An arginine stood on one of the target's helices, offering a binder both a long side chain to lean on and hydrogen bonds to make. The target was a CGGC domain-containing protein from Eubacteriales, possibly a single domain of it, and the binder was a nanobody. Every structure and outcome you will meet here was computed, and none was tested by experiment.

The target sequence: MKRIAMLTCLNATAICSSGGCFKAFNNRDKTFEIYKGEDVELCAFFHCNGCGCDYENDEAFHEKLDRIISMNLDSVHKGVCTFPKGNECEVIKKISERLEKSGVKIIKGTHQ

The starting nanobody: QVQLQESGGGLVQPGGSLRLSCAASGDTSSILVSGWYRQSPGKQRELVATIRSGGNTHHVYSVKGRFTISRENAKNAWYLQMNSLKPEDTGVYYCHALLRFRSESWGQGTQVTVSS

Predicted structure:
């Protein structure tokens, strides 16, 4: 069984209901096509703590990230909202780097 | 803090086997993920395998089926069994612990050389 999560931009949640991400997962569409014919579990849907957060010193955020790391995920899909204007958000990049050190595969995209 | 001590590196012929050991001491309850990295000459350090206390493992594709990571929770130790070794496996192998609150710890490295 594959264990996965989605990571999206907190600021995007002001407008985005996340429905496209869940619809794509539920239908095994777009980047989730790799799970067709496999047992897969969506274990978490999570965000950064917002633009302007002090990633290095945000203890609450690092507790959240430790919990994510402890879930034994195989992959994390990053929503396109983590690439504002085509460039990866700096905090998302740091999150991705730490997740990769845990052995998690980082996949760009959900429904896009 | 967590201190890591490696052992088991050496010179071996292609097709041979080695077993690397990592012993952890200090605040070992802070370890989220135990792992092994390697660095070949002229290349960046790369992940080889990880294991969590619950036994869940990840191996990179190039070593899958040949290398096996394992963990002895009671001893705060983990191991890398390396079978069917190839010259491209040559490098310095580091044990690694991913720790709570964005911390990590590294061993000193042990040389593995696969040559006829």
């Amino acid at each position: 069984m594959k264990r996965i999560a989605m990571l999206t931009c907190l600021n995007a949640t002001a407008i985005c209901s996340s429905g496209g991400c869940f619809k794509a997962f539920n239908n095994r569409d777009k980047t989730f096509e790799i799970y067709k014919g496999e047992d897969v579990e969506l274990c978490a849907f999570f965000h950064c703590n917002g633009c302007g957060c002090d990633y290095e010193n945000d203890e609450a955020f690092h507790e959240k990230l430790d919990r994510i790391i402890s879930m034994n995920l195989d992959s994390v899909h990053k929503g396109v909202c983590t690439f504002p204007k085509g460039n990866e958000c700096e905090v998302i990049k740091k999150i991705s780097e730490r997740l990769e050190k845990s052995g998690v595969k980082i996949i760009k995209g959900t429904h896009q | 803090q967590v201190q890591l001590q490696e052992s088991g590196g050496g010179l071996v012929q292609p097709g041979g086997s080695l077993r690397l050991s990592c012993a952890a001491s200090g605040d070992t309850s802070s370890i989220l993920v135990s792992g092994w990295y390697r660095q070949s000459p002229g290349k960046q350090r790369e992940l080889v395998a990880t294991i969590r206390s619950g036994g869940n493992t990840h191996h990179v594709y190039s070593v899958k089926g040949r290398f096996t990571i394992s963990r002895e929770n009671a001893k705060n130790a983990w191991y890398l069994q390396m079978n069917s070794l190839k010259p491209e496996d040559t490098g310095v192998y580091y044990c690694h612990a991913l720790l709570r609150f964005r911390s990590e710890s590294w061993g000193q490295g042990t040389q593995v050389t696969v040559s006829s």

Numbering ran straight along each chain, with no antibody scheme. That arginine, the target's R98, hydrogen-bonded to the backbone of the nanobody's CDR3. Charged CDR3 side chains paired with the target's E56, D66 and K101, two leucines shared its I69, and CDR2 met the loop at its N72. Each step made replacements in the nanobody and faced the best design so far, the incumbent.

We began with L32F and L98Q, a variant predicted to bind worse than the incumbent. L32 in CDR1 had rested on the target's D66 and I69, and L98 in CDR3 on its I69, R98, K101 and S102. The variant had no reliable pose, so I could only suspect that added bulk or polarity disturbed this patch.

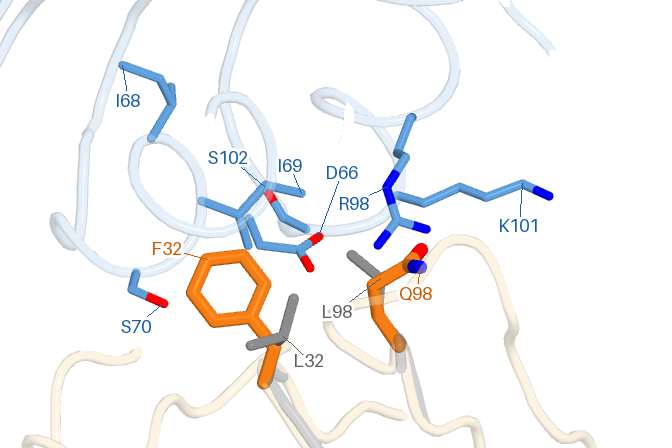
L32F and L98Q overlaid on the incumbent's pose near target D66, I69 and R98, with old side chains gray, new ones orange and target residues blue. Here and below, any dashes link polar atoms that lie close in one sampled model; the text follows the consensus of the predictions, so the two can differ.

The L32F and R100M variant looked, in prediction, like a far worse binder. Methionine could not reproduce the salt bridge from CDR3's R100 to the target's D66, a plausible cost, though no dependable pose emerged to confirm it.

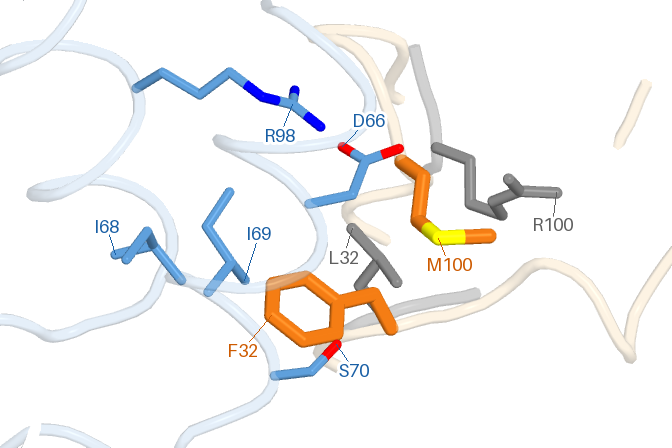
L32F and R100M overlaid on the incumbent's pose near target D66 and I69.

The binder with H58K and F101Y was predicted to outbind the incumbent, and took its place. In CDR2, K58 kept the histidine's hold on the target's L73 backbone and G103, and added a hydrogen bond to its N72, perhaps through longer reach. Y101 kept the backbone bond to the target's D66. The nanobody's R102 gained the target's Y55, while T50 and R52 gave up bonds with the target's S102. Neither replacement could claim the gain alone.

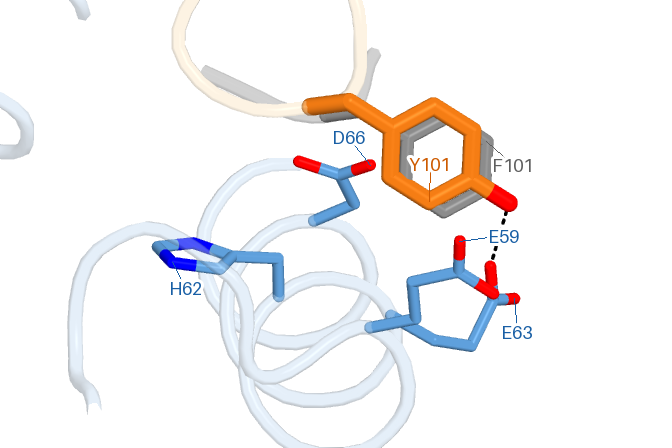
F101Y beside target E59, H62, E63 and D66.

Next came R102A with S103D, and my guess from the modelling was that binding stayed about the same. Alanine surrendered the target's Y55 and the salt bridge to its E56, retaining H62, while D103 preserved the backbone bond to the target's R98. That bridge seemed dispensable, unless the aspartate compensated. The incumbent stayed.

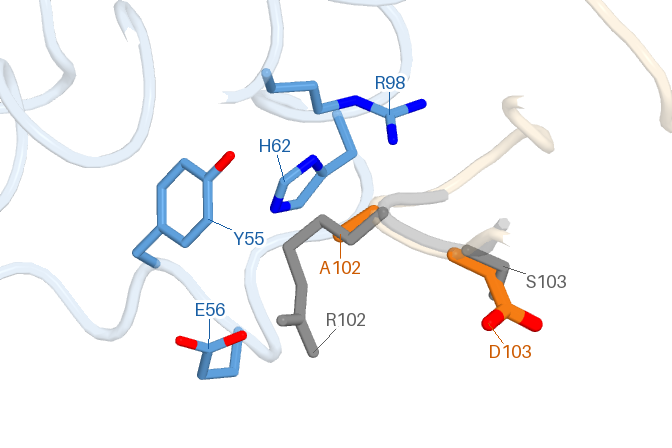
R102A and S103D with target Y55, E56, H62 and R98.

With S103F and E104I, the complex was expected to form far less readily. Isoleucine removed the charge that had paired CDR3's E104 with the target's K101, and phenylalanine put a ring beside it. Either might have hurt, but the pose was too uncertain to tell.

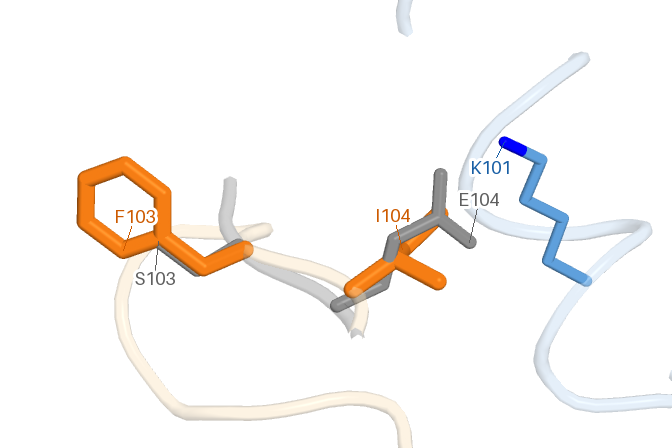
S103F and E104I overlaid on the incumbent's pose near target K101.

The L32D and L98Y variant was predicted to bind far less strongly. It found no convincing pose. I inferred that an aspartate next to the target's D66 invited repulsion, and that tyrosine might crowd the space by its I69.

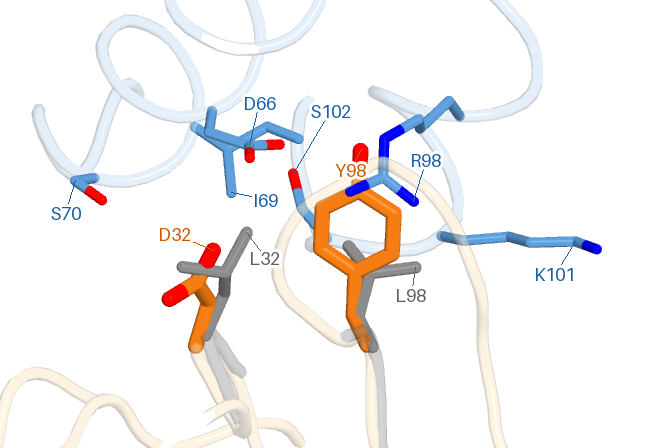
L32D and L98Y overlaid on the incumbent's pose near target D66, I69 and S102.

Relative to the incumbent, T50N with L99I was computed to bind worse. In CDR2, T50 had only grazed the target, whereas N50 bonded to the backbone of its S102. I99 kept the backbone bond to the target's R98. But the nanobody's N56 and K58 lost their bonds to the target's N72, which may have outweighed even K58's new salt bridge to its D74.

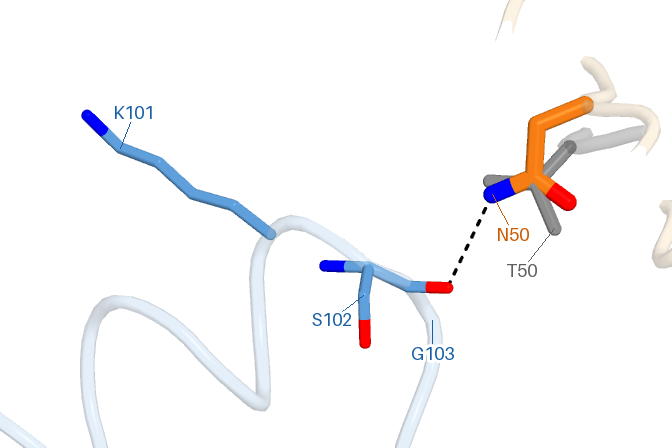
T50N beside target K101, S102 and G103.

L32F with R102E also looked like a worse binder in the models. F32 added the target's S70, and E102 traded the bridge to the target's E56 for one to its R98, also bonding to its Y55. Yet the nanobody's L98 left the target's I69, and S103 lost its backbone bond to the target's R98. The new contacts seemed to come at the neighbours' expense.

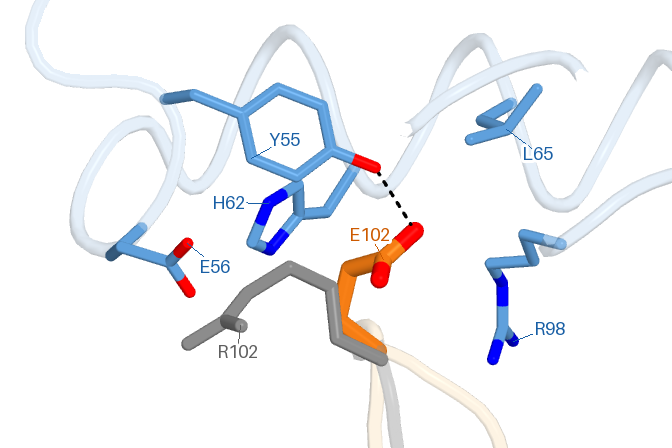
R102E among target Y55, E56, H62 and R98.

The binder with R100Y and E104R was predicted to underperform the incumbent by a wide margin. It gave up the salt bridges to the target's D66 and K101, and set a positive charge by that lysine. With no trustworthy pose, the charge explanation remained an inference.

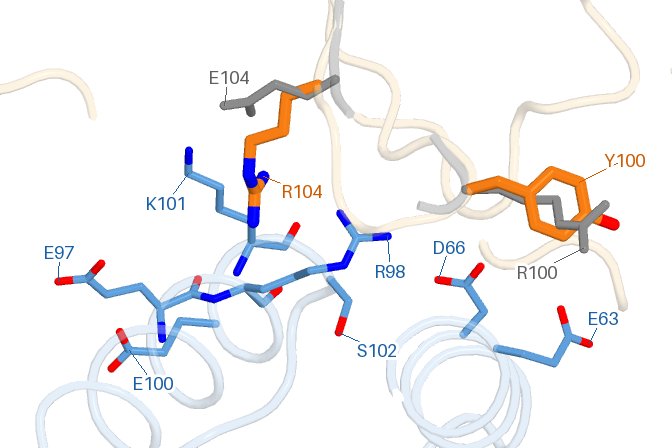
R100Y and E104R overlaid on the incumbent's pose near target D66 and K101.

For R52K with K58H, the computed verdict was weaker binding. In CDR2, R52 had bonded to the target's N72 and the backbone of its I69 and S102; lysine merely lay against N72. The restored H58 touched only the target's G103, and the nanobody's N56 lost its bond to N72 as well. Losing this polar network was the likely cost.

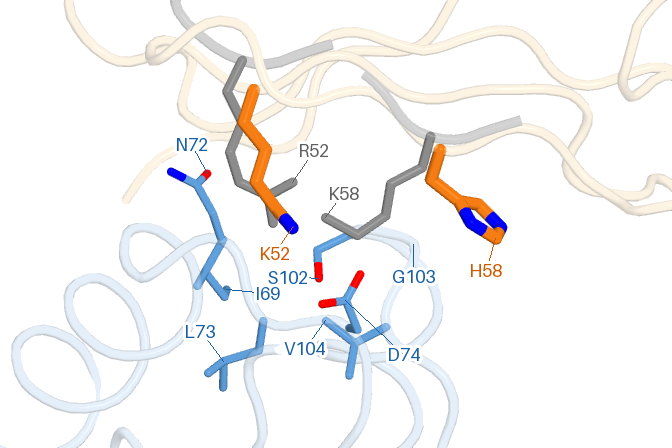
R52K and K58H with target I69, N72, L73 and G103.

After K58T and R102I, the complex was expected to form much less readily. I102 still packed against the target's Y55, E56 and H62, without the salt bridge. Short T58 scarcely reached the target's G103, and CDR2's bonds to the target's N72 and L73 vanished. Since alanine had been tolerated at nanobody position 102, I suspected the threonine more.

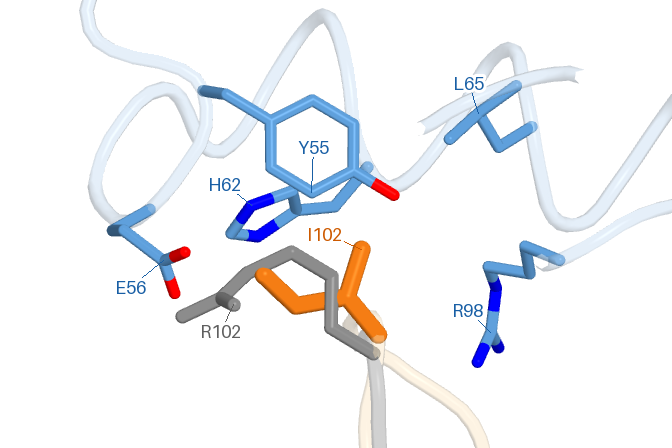
R102I among target Y55, E56, H62 and R98.

The L32I and E104D variant was expected to bind less strongly. D104 kept the bridge to the target's K101, but I32, branched nearer its backbone, only brushed the target's D66 and I69. The nanobody's N56 also lost its bond to the target's N72. Side-chain shape may have mattered here.

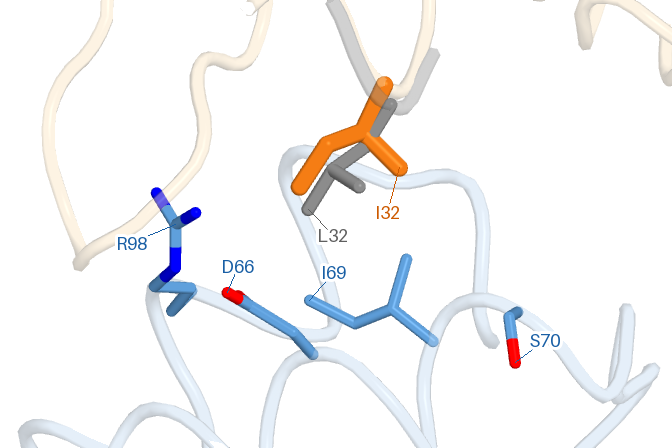
L32I near target D66, I69 and R98.

Against the incumbent, R52N with R102N was predicted to bind better, and both replacements were carried forward. N52 gave up the arginine's backbone partners but kept a hydrogen bond to the target's N72. N102 dropped the target's E56, bonded to its Y55, and packed on Y55 and H62. Compact amides perhaps cost less to immobilize than arginines, though the contacts alone did not explain the gain.

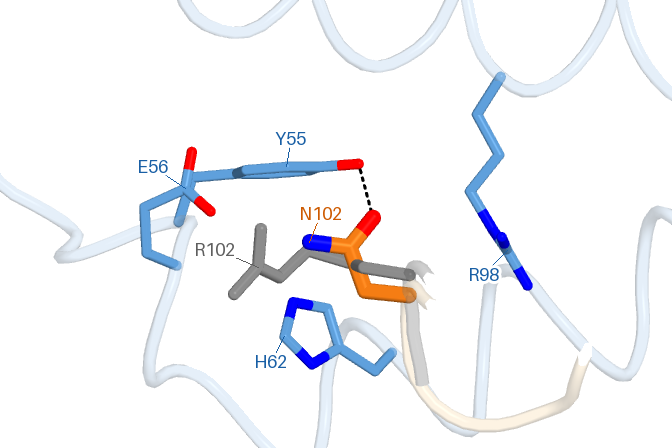
R102N with target Y55, E56 and H62.

The L98N and S103G variant looked neither better nor worse in prediction, and was left behind. N98 exchanged the leucine's broad packing for contact with the target's S102, including a bond to its backbone, and G103 lost the bond to the target's R98. CDR1's V33 picked up the target's I69, possibly compensating.

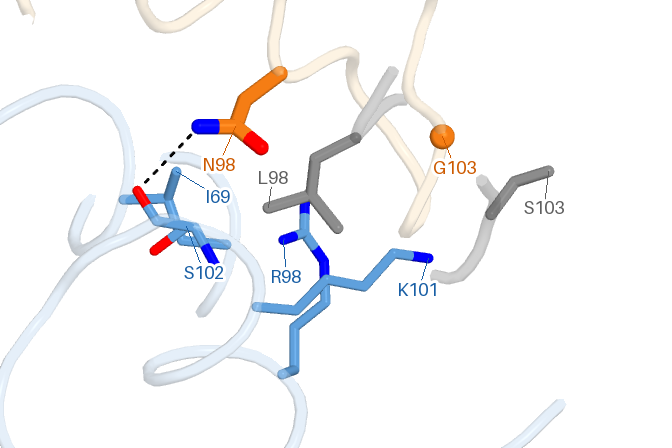
L98N and S103G near target I69, R98 and S102.

The binder with R100K and Y101D was computed to underperform the incumbent. K100 packed on the target's D66, as the arginine by then did. D101 kept its backbone bond to D66 but brought a like charge close to it, so repulsion was the natural suspect.

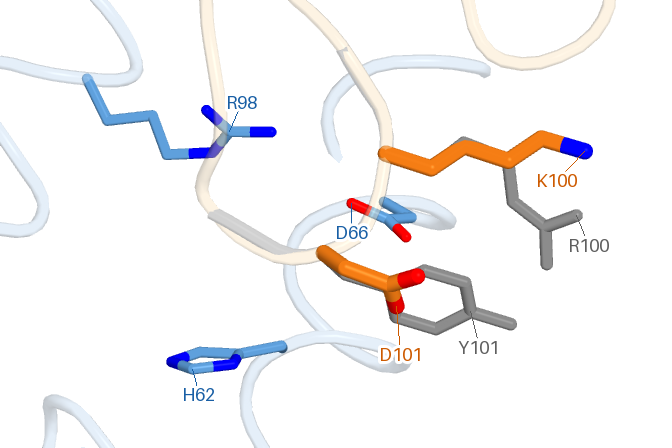
R100K and Y101D beside target H62, D66 and R98.

For N52I with S103A, my reading of the prediction was unchanged binding, so the incumbent remained. I52 packed against the target's N72 instead of bonding to it, and A103 kept the backbone bond to its R98. The nanobody's Y101 gained the target's H62 and E63. Packing apparently could stand in for that hydrogen bond.

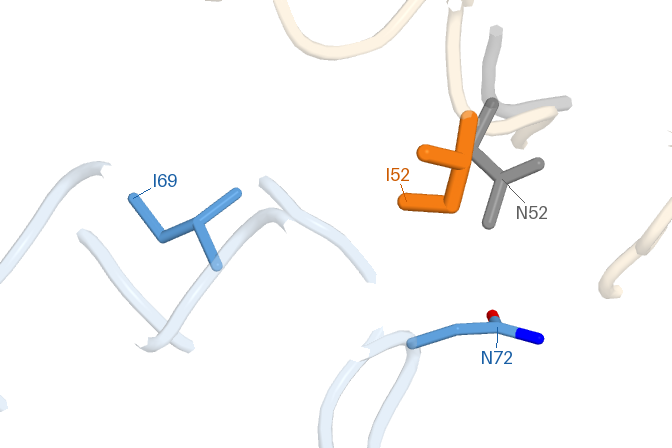
N52I beside target I69 and N72.

With S30R and S53D, the complex was expected to form more readily, and this became the incumbent. Neither position, in CDR1 and CDR2 respectively, held a steady target contact before or after. The nanobody's Y101 gained packing on the target's E63, but the contacts did not really account for the improvement.

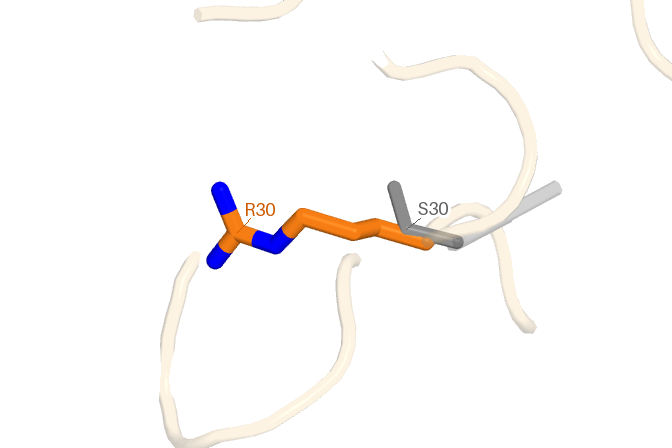
S30R, with no target residue close enough to draw.

That design was the best overall, carrying S30R, R52N, S53D, H58K, F101Y and R102N. It was predicted to bind far better than the start, with a confidently modelled interface.

Its sequence: QVQLQESGGGLVQPGGSLRLSCAASGDTSRILVSGWYRQSPGKQRELVATINDGGNTKHVYSVKGRFTISRENAKNAWYLQMNSLKPEDTGVYYCHALLRYNSESWGQGTQVTVSS

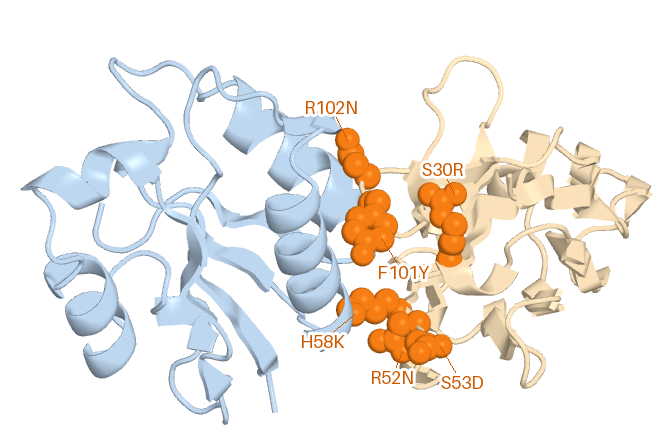
The final complex, target pale blue and nanobody pale orange, with side chains changed from the start as orange spheres.

So what did this target want? With replacements always paired, the lessons were inferences. The predictions favored leucine at nanobody position 32 against the target's D66 and I69, and lysine at 58 reaching its N72, L73 and G103. Position 52 accepted asparagine or isoleucine against the target's N72. In CDR3, they favored backbone bonds from 99 and 103 to the target's R98 and from 101 to its D66, with tyrosine at 101, a compact asparagine at 102 by the target's Y55 and H62, and glutamate at 104 facing its K101. Leucine at nanobody position 98 packed broadly, though asparagine was tolerated, as were small side chains at 103. R30 and D53 were worth keeping, for reasons unknown.

The predictions disfavored acids near the target's D66, loss of the negative charge facing its K101, bulky rings at nanobody positions 32, 98 or 103, and a short side chain at 58. Every variant that replaced the nanobody's R100 also fared worse, and a new salt bridge was no guarantee of better predicted binding.